Designing a minibinder against a Mycolicibacterium helix-turn-helix protein

A lone tyrosine stands out in this binding site, the only aromatic side chain on a surface otherwise made of arginines, small or polar residues and a little aliphatic carbon. It belongs to a helix-turn-helix domain protein from Mycolicibacterium, the target of an 88-residue helical minibinder. All structures and outcomes here are computed, so every statement about binding is a prediction from a modelled interface and none is a measurement.

Target sequence: MENTRVDEAAAYFADRLRTLMGGHLAVQPRTGRQRRVTPLSVHRMLQVEHPDLKLSQTQWYRYCNGVASPRLNEVCAVADIFGVTPSYFVRDTHPH

Starting binder sequence: SLEELAEQVNALFVQLLPFLDSKDKKIRKQAEKFDKQLHKLQEEIEDLIEEADDPSASPAEVRRKFRRLQRKFRRIKRDVERFMREAQ

Predicted structure:
């Protein structure tokens, strides 16, 4: 059975991630090089920088495609990779 | 281009996702085999992208490897699409 339901939070995370990847914001602090960012390269960085997540490539690609919501600690790890706050990936429902 | 091929591989992966969650063990196991093939192909495409960015890279060799990956993808895509038709 095919599950085509898309969670609004999952879609938002995927869209914000795509924007960061398209803008080339993941500059590698260690090397100083601007590298082309791909879903696979982000997964490799997550495995190096946050090995405790034990995040499979399959599950990561679900997040990238907006078909599953990442856990909060996973959102924080991705935010750390890109040098943004976790709130970047979470829709702000408060008008301030 | 290599980037377009990567996008096509991702699109096929998205189509495969519901079958990875199938309650039918036979379908799920076959989908897992295709999932492995797509992951390997994604890695090969990424490796070739990095090779193509190297100033010392041979353009002819990169093109040859690209054509090989395109053929591999077409074969996998055909097999996955057949699988999906039979599983519905």
């Amino acid at each position: 059975m095919e599950n085509t339901r898309v969670d609004e939070a999952a879609a938002y995370f995927a869209d914000r991630l795509r924007t960061l990847m398209g803008g080339h914001l993941a500059v590698q602090p260690r090397t100083g090089r601007q590298r082309r960012v791909t879903p696979l390269s982000v997964h490799r960085m997550l495995q190096v920088e946050h090995p405790d997540l034990k995040l499979s490539q399959t599950q990561w690609y679900r997040y990238c495609n907006g078909v599953a919501s990442p856990r909060l600690n996973e959102v924080c790890a991705v935010a750390d990779i890109f040098g943004v706050t976790p709130s970047y990936f979470v829709r702000d429902t408060h008008p301030h | 281009s290599l980037e377009e091929l990567a996008e096509q591989v991702n699109a096929l992966f998205v189509q495969l996702l519901p079958f990875l969650d199938s309650k039918d063990k036979k379908i799920r196991k076959q989908a897992e085999k295709f999932d492995k093939q797509l992951h390997k192909l994604q890695e090969e495409i990424e490796d070739l992208i990095e090779e193509a960015d190297d100033p010392s890279a041979s353009p002819a060799e990169v093109r040859r490897k690209f054509r090989r990956l395109q053929r591999k993808f077409r074969r996998i895509k055909r097999d996955v699409e057949r699988f999906m038709r039979e599983a519905q």

The tyrosine is the target's Tyr61. In the starting model, the binder's first helix lies against it and the nearby target residues Thr58, Arg62, Asn65 and Val67. The binder's second helix runs past the target's Gln57 toward Thr38, Leu40 and Arg44. Each round mutates the working design, meaning the best binder so far, and is judged against it. Mutations always refer to the binder.

Round 1. D21E lengthens Asp21, a first-helix residue that forms a salt bridge with the target's Arg62. Predicted affinity falls sharply, and the starting design stays in place. The variant has no reliable docked arrangement, so its contacts cannot be read. Since glutamate keeps the charge, the extra methylene may be the problem, carrying the carboxylate away from a good position. A mutation that looks conservative can still change geometry.

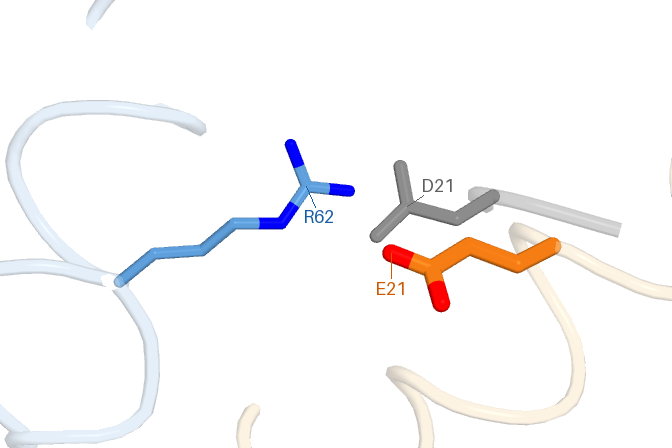
The D21E mutation is shown with target Arg62; in all close-ups the old side chain is gray, the new one orange and the target's residues blue. Dashes in these pictures mark polar contacts in a single prediction; the text goes by what most predictions agree on, which may be fewer bonds.

Round 2. L17R and D21E are made together. Leu17, a turn before Asp21, rests against the target's Arg62 and Val67, while Asp21 pairs with that same arginine. The double mutant scores far below the working design and cannot be placed on the target with confidence. Arginine at position 17 might repel Arg62, but D21E alone already causes a large drop, so this round says little about L17R itself.

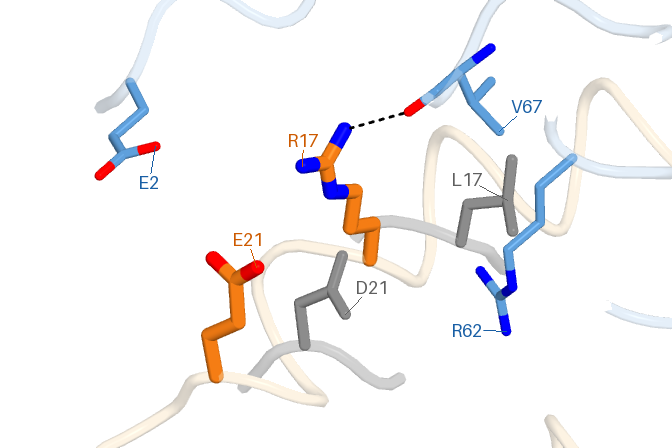
L17R and D21E are shown with target Glu2, Arg62 and Val67.

Round 3. F13R replaces the first-helix ring of Phe13, which packs against the target's Thr58 and Tyr61. Predicted binding is weaker. Arg13 still touches Tyr61 and adds a hydrogen bond to the target's Gln57, but it leaves Thr58, and the binder's Gln42 loses its own bond to Gln57. A flat, nonpolar ring probably covers this patch better than a flexible, charged chain does.

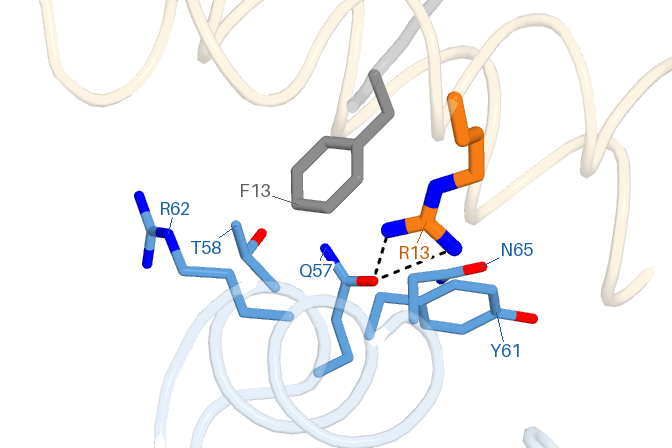
F13R is shown with target Gln57, Thr58, Tyr61, Arg62 and Asn65.

Round 4. P18G changes a first-helix proline that only grazes the target's Asn3. The mutation is predicted to be deleterious. Gly18 makes no lasting contact with the target, and so small a change in contacts hardly explains the result. One possibility is that exchanging the most constrained backbone for the most flexible loosens this stretch of helix and the interface residues around it.

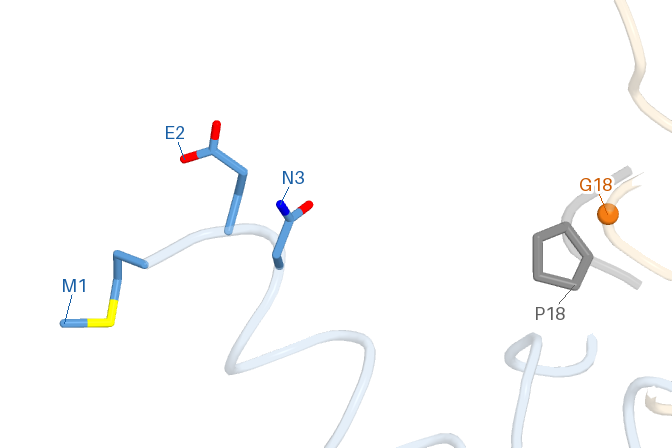
P18G is shown with target Met1, Glu2 and Asn3.

Round 5. Q42I acts on the second helix, where Gln42 hydrogen-bonds to the target's Gln57 and lies against Tyr61. The modelled interaction gets weaker. Ile42 packs on the target's Leu40 instead, and the binder's His39 picks up contact with Tyr61. Isoleucine cannot hydrogen-bond through its side chain and is shorter than glutamine, so the new hydrophobic contact apparently fails to repay what is given up.

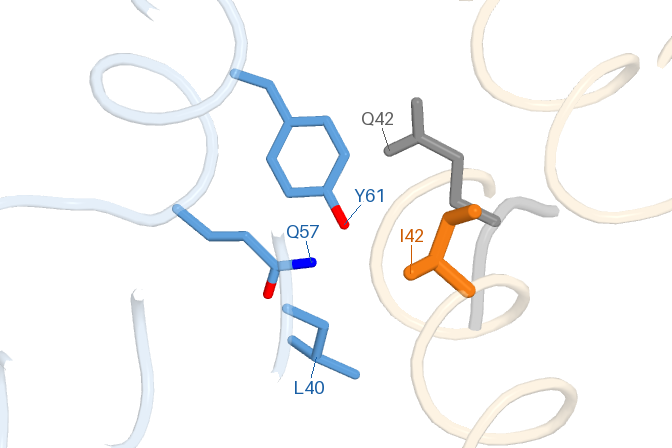
Q42I is shown with target Leu40, Gln57 and Tyr61.

Round 6. E46Q turns an acid into an amide one turn further along the second helix. Glu46 hydrogen-bonds to the target's Thr38 and packs against Thr38 and Leu40. Predicted affinity rises, and this variant becomes the working design. Gln46 keeps the bond to Thr38 and now lies against Leu40, Ser41 and Arg44 of the target, although the binder's Gln42 loses its bond to Gln57. A neutral amide is cheaper to remove from water than a carboxylate, which may let it settle more closely beside the leucine.

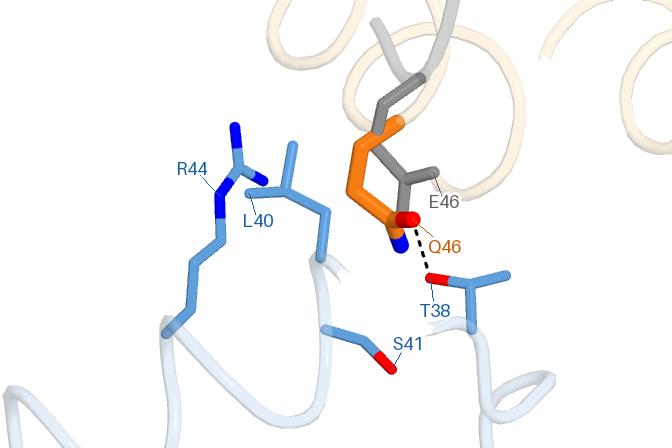
E46Q is shown with target Thr38, Leu40, Ser41 and Arg44.

Round 7. L17D puts an acid in place of the leucine that touches the target's Arg62 and Val67. Predicted binding is much weaker, and the model finds no convincing way to dock the variant. Aspartate could in principle pair with Arg62, but it gives up nonpolar packing and adds charge close to the binder's Asp21. In this sequence, those costs seem to dominate.

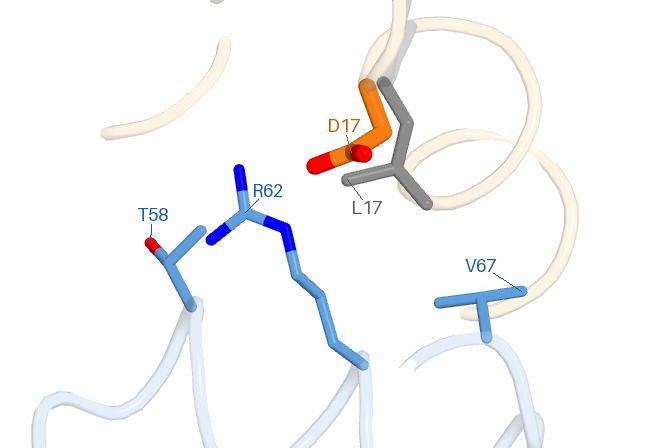
L17D, laid onto the earlier design's pose, is shown with target Thr58, Arg62 and Val67.

Round 8. Q46H revisits the glutamine that bonds to the target's Thr38 and packs against Leu40, Ser41 and Arg44. The variant scores below the working design, so Gln46 stays. His46 preserves those contacts and adds a hydrogen bond to Arg44, but the binder's Glu50 loses its salt bridge to that arginine. The ring may draw Arg44 away from a better partner. Always check what a new bond costs its neighbours.

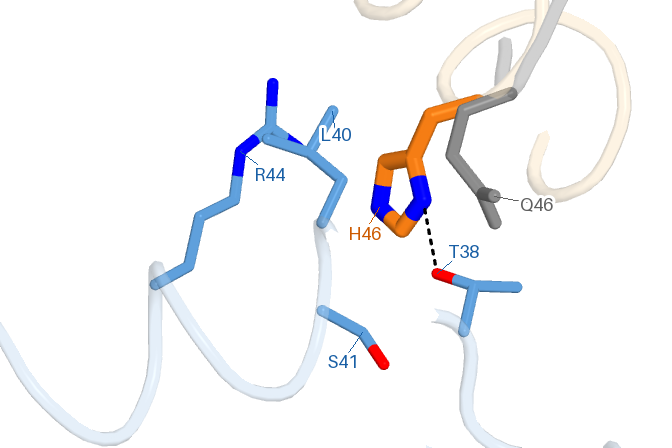
Q46H is shown with target Thr38, Leu40, Ser41 and Arg44.

Round 9. V14L enlarges Val14, which sits on the first helix against the target's Asn65. Predicted affinity falls. Leu14 touches the same asparagine and gains no other partner, so the contacts give no clear explanation. Perhaps the longer side chain fits less neatly in a space that valine already fills.

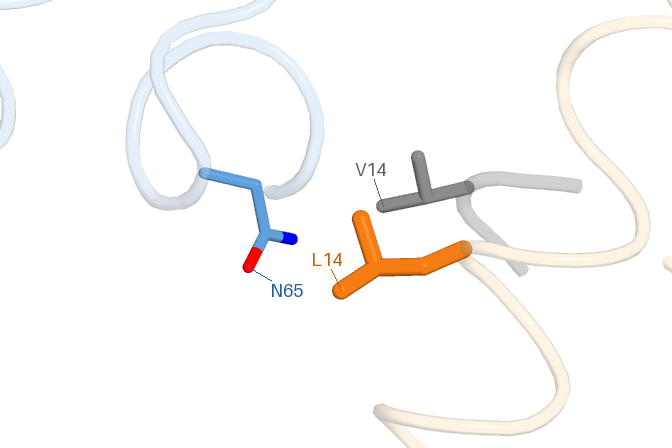
V14L is shown with target Asn65.

Round 10. L20S substitutes a small polar residue for Leu20, a first-helix residue that just brushes the target's Thr58. The mutation is predicted to be strongly deleterious, leaving no trustworthy model of the complex. Such a light contact cannot readily account for this. The leucine may instead help hold the binder's helices in position, a job that serine would do poorly.

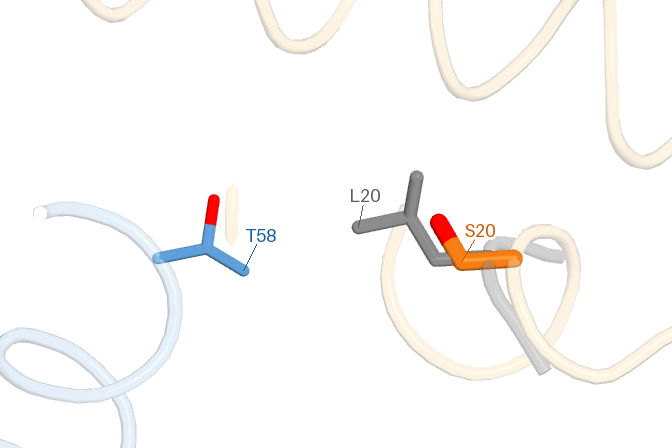
L20S, laid onto the earlier design's pose, is shown with target Thr58.

Round 11. D53N neutralizes Asp53 at the end of the second helix, where it packs against the target's Arg35 and forms a salt bridge with Arg36. The modelled interaction gets far weaker, and the binder's placement becomes uncertain. Asparagine is nearly the same shape as aspartate, which points to the lost charge as the cause. Compare round 6, where an acid-to-amide mutation helps: that acid has no salt bridge to lose.

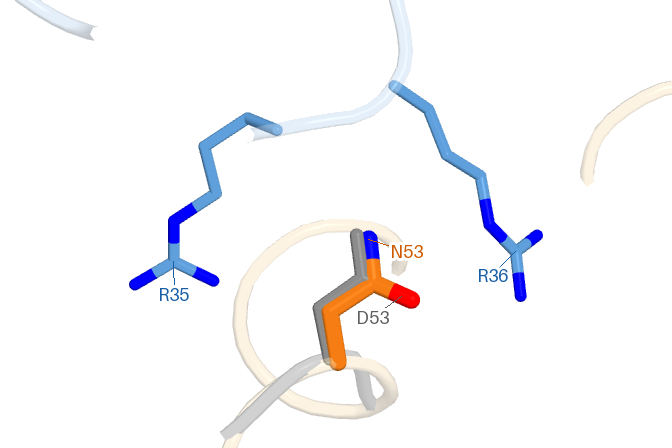
D53N, laid onto the earlier design's pose, is shown with target Arg35 and Arg36.

Round 12. E50R and D53R reverse two charges on the second helix. Glu50 pairs with the target's Arg44, and Asp53 engages Arg35 and Arg36. Predicted affinity falls steeply, with no dependable bound structure to inspect. The likely reason is that positive side chains now face an already positive surface, although the share due to each mutation is unknown.

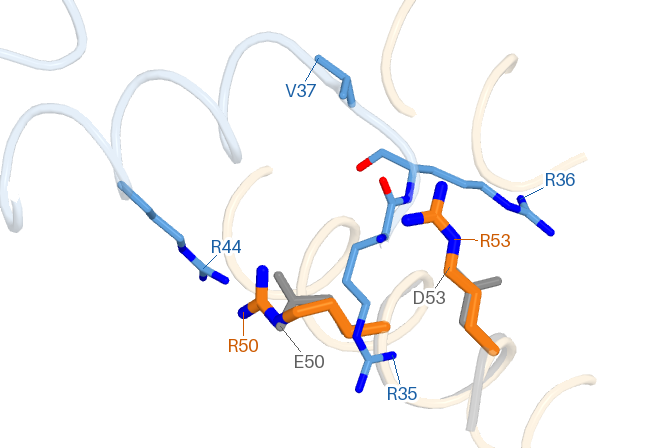
E50R and D53R, laid onto the earlier design's pose, are shown with target Arg35, Arg36, Val37 and Arg44.

Round 13. D47F and E50L put hydrophobic side chains in place of Asp47 and Glu50, both of which form salt bridges with the target's Arg44. This variant scores far below the working design and does not dock convincingly. Phenylalanine and leucine can lie along an arginine, but neither balances its charge. Removing both acids probably leaves Arg44 poorly compensated, though the round cannot show whether one would have been enough.

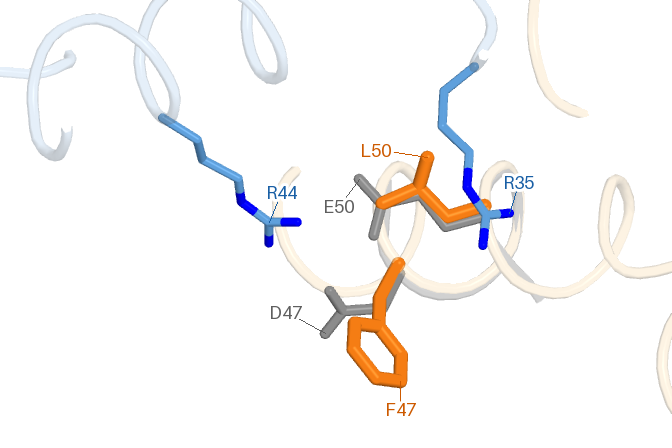
D47F and E50L, laid onto the earlier design's pose, are shown with target Arg35 and Arg44.

Round 14. E43N shortens and neutralizes Glu43, a second-helix residue that packs against the target's Leu40. Predicted binding is stronger, and the mutation joins E46Q in the working design. Asn43 retains the Leu40 contact while hydrogen-bonding to the target's Arg44 and Gln57. An amide can both donate and accept hydrogen bonds, and at this length it seems well placed to link two target helices. As at position 46, the acid it replaces has no salt bridge.

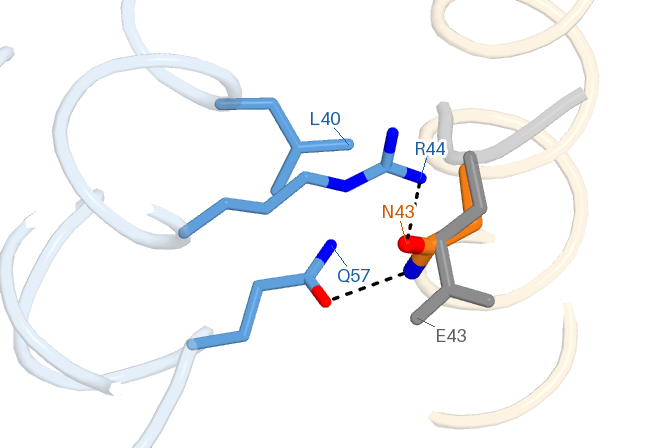
E43N is shown with target Leu40, Arg44 and Gln57.

Round 15. L17D returns, now in the design carrying Asn43, where Leu17 still rests on the target's Arg62 and Val67. The modelled interaction gets much weaker, and again no credible complex emerges. The improvement at position 43 evidently does not offset the cost of this exchange on the first helix.

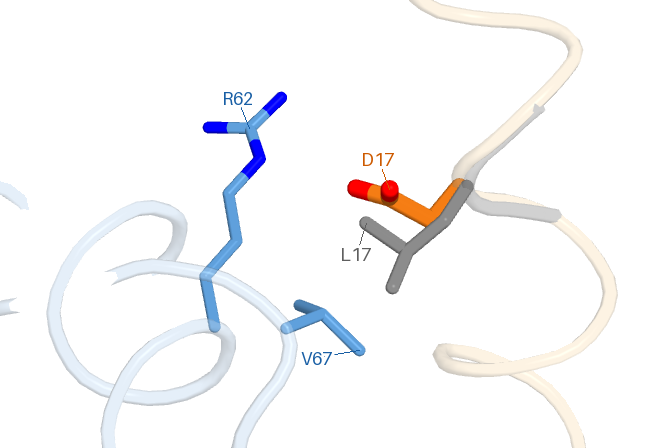
L17D, laid onto the earlier design's pose, is shown with target Arg62 and Val67.

Round 16. V14A trims the valine that contacts the target's Asn65. The variant scores below the working design. Ala14 still reaches Asn65, and the binder's Asn10 gains contact with the target's Tyr61, so the contacts alone do not explain the loss. Taken with round 9, the result suggests a preference for intermediate size, with alanine filling too little space and leucine too much.

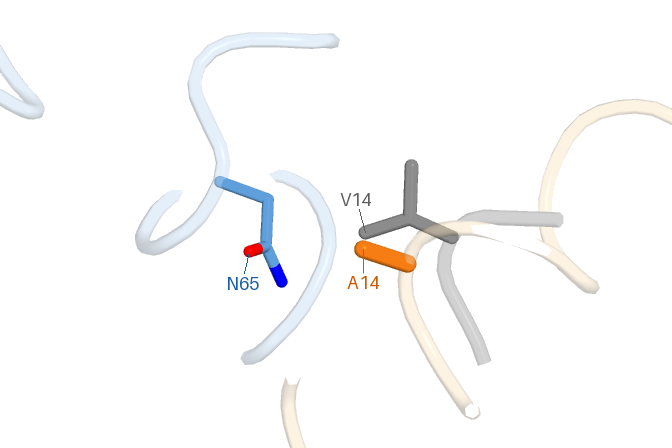
V14A is shown with target Asn65.

Round 17. E32K and I49M change two second-helix residues, Glu32 and Ile49, neither of which holds a persistent contact with the target. The pair is predicted to be neutral and is not carried forward. Lys32 remains out of contact, while position 49 gains a backbone hydrogen bond to the target's Arg35. Both positions may simply be tolerant, although opposing effects could also cancel.

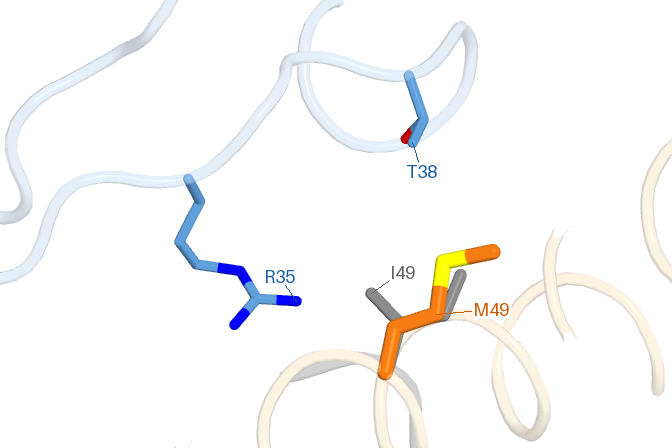
I49M is shown with target Arg35 and Thr38.

Round 18. H39Y and Q46R introduce larger side chains on the second helix. His39 packs against the target's Gln57 and Thr58 and hydrogen-bonds to Thr58, while Gln46 bonds to Thr38 and lies against Leu40 and Arg44. Predicted binding is far weaker, and no bound arrangement is well supported. Tyrosine may crowd its neighbours, and arginine may repel the target's Arg44, but the two effects cannot be separated here.

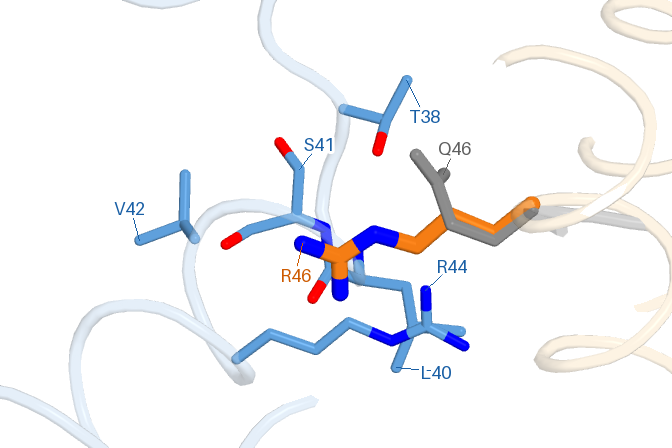
Q46R, laid onto the earlier design's pose, is shown with target Thr38, Leu40, Ser41, Val42 and Arg44.

Round 19. L17D is combined with D35I. Leu17 packs against the target's Arg62 and Val67, and the binder's Asp35, on the second helix, touches and hydrogen-bonds to the target's Thr58. The pair is predicted to be beneficial, and both mutations enter the working design. Asp17 packs against Arg62 and forms a salt bridge with it, while the binder's Asp21 loses that bridge. Ile35 only skims Thr58, and the binder's Asn10 gains contact with Tyr61. Because L17D alone is strongly unfavorable on this same background in round 15, its effect appears to depend on position 35. Perhaps isoleucine restores nonpolar packing between the binder's helices, or removing one acid makes another easier to accommodate. D35I is never tested alone, so its separate contribution is unknown.

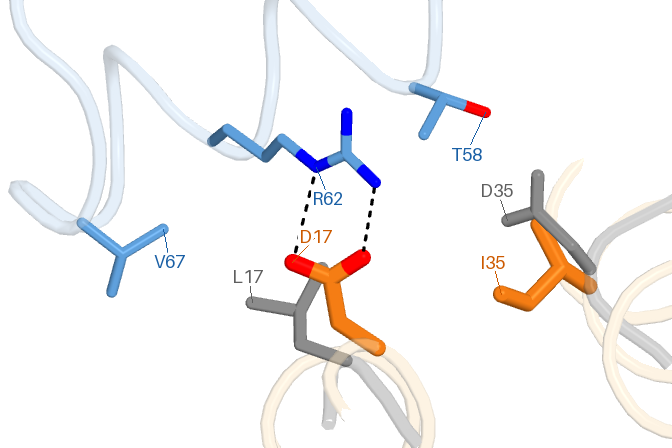
L17D and D35I are shown with target Thr58, Arg62 and Val67.

The best design overall carries L17D, D35I, E43N and E46Q. Its predicted binding is far stronger than that of the starting design, and its interface is modelled with confidence.

Final binder sequence: SLEELAEQVNALFVQLDPFLDSKDKKIRKQAEKFIKQLHKLQNEIQDLIEEADDPSASPAEVRRKFRRLQRKFRRIKRDVERFMREAQ

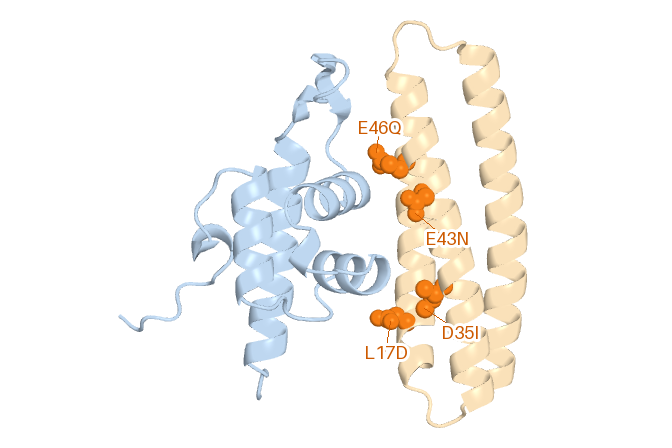
The whole final complex is shown with the target in pale blue, the binder in pale orange and the side chains that differ from the start as orange spheres.

Around the target's Tyr61, the predictions favor close packing. The binder's Phe13 covers Tyr61 and Thr58, Val14 fits against Asn65, and Asn10 touches Tyr61 while bonding to Asn65. The results support a ring at position 13 and a medium-sized nonpolar side chain at 14.

In the middle of the site, the predictions favor neutral hydrogen-bonding side chains. The binder's His39 bonds to the target's Thr58, and Gln42 again bonds to Gln57. Asn43 links Arg44 and Gln57, Gln46 bonds to Thr38, and both of these amides rest against Leu40.

At the target's arginines, the predictions favor well-placed acids. In the final model, the binder's Asp47 and Glu50 pair with Arg44, Glu50 also with Arg35, Glu3 with Arg36, and Asp54 with Arg33. Asp53 is worth keeping too, although it is not among the final contacts. Arg62 takes its partner from Asp21 or from Asp17, the latter favored only alongside Ile35.

The predictions argue against removing or reversing the charges that face Arg44 and Arg36, lengthening Asp21, and putting a hydrophobic residue at 42 or a histidine at 46. They also favor leaving Pro18 and Leu20 in place, even though both have little direct contact with the target.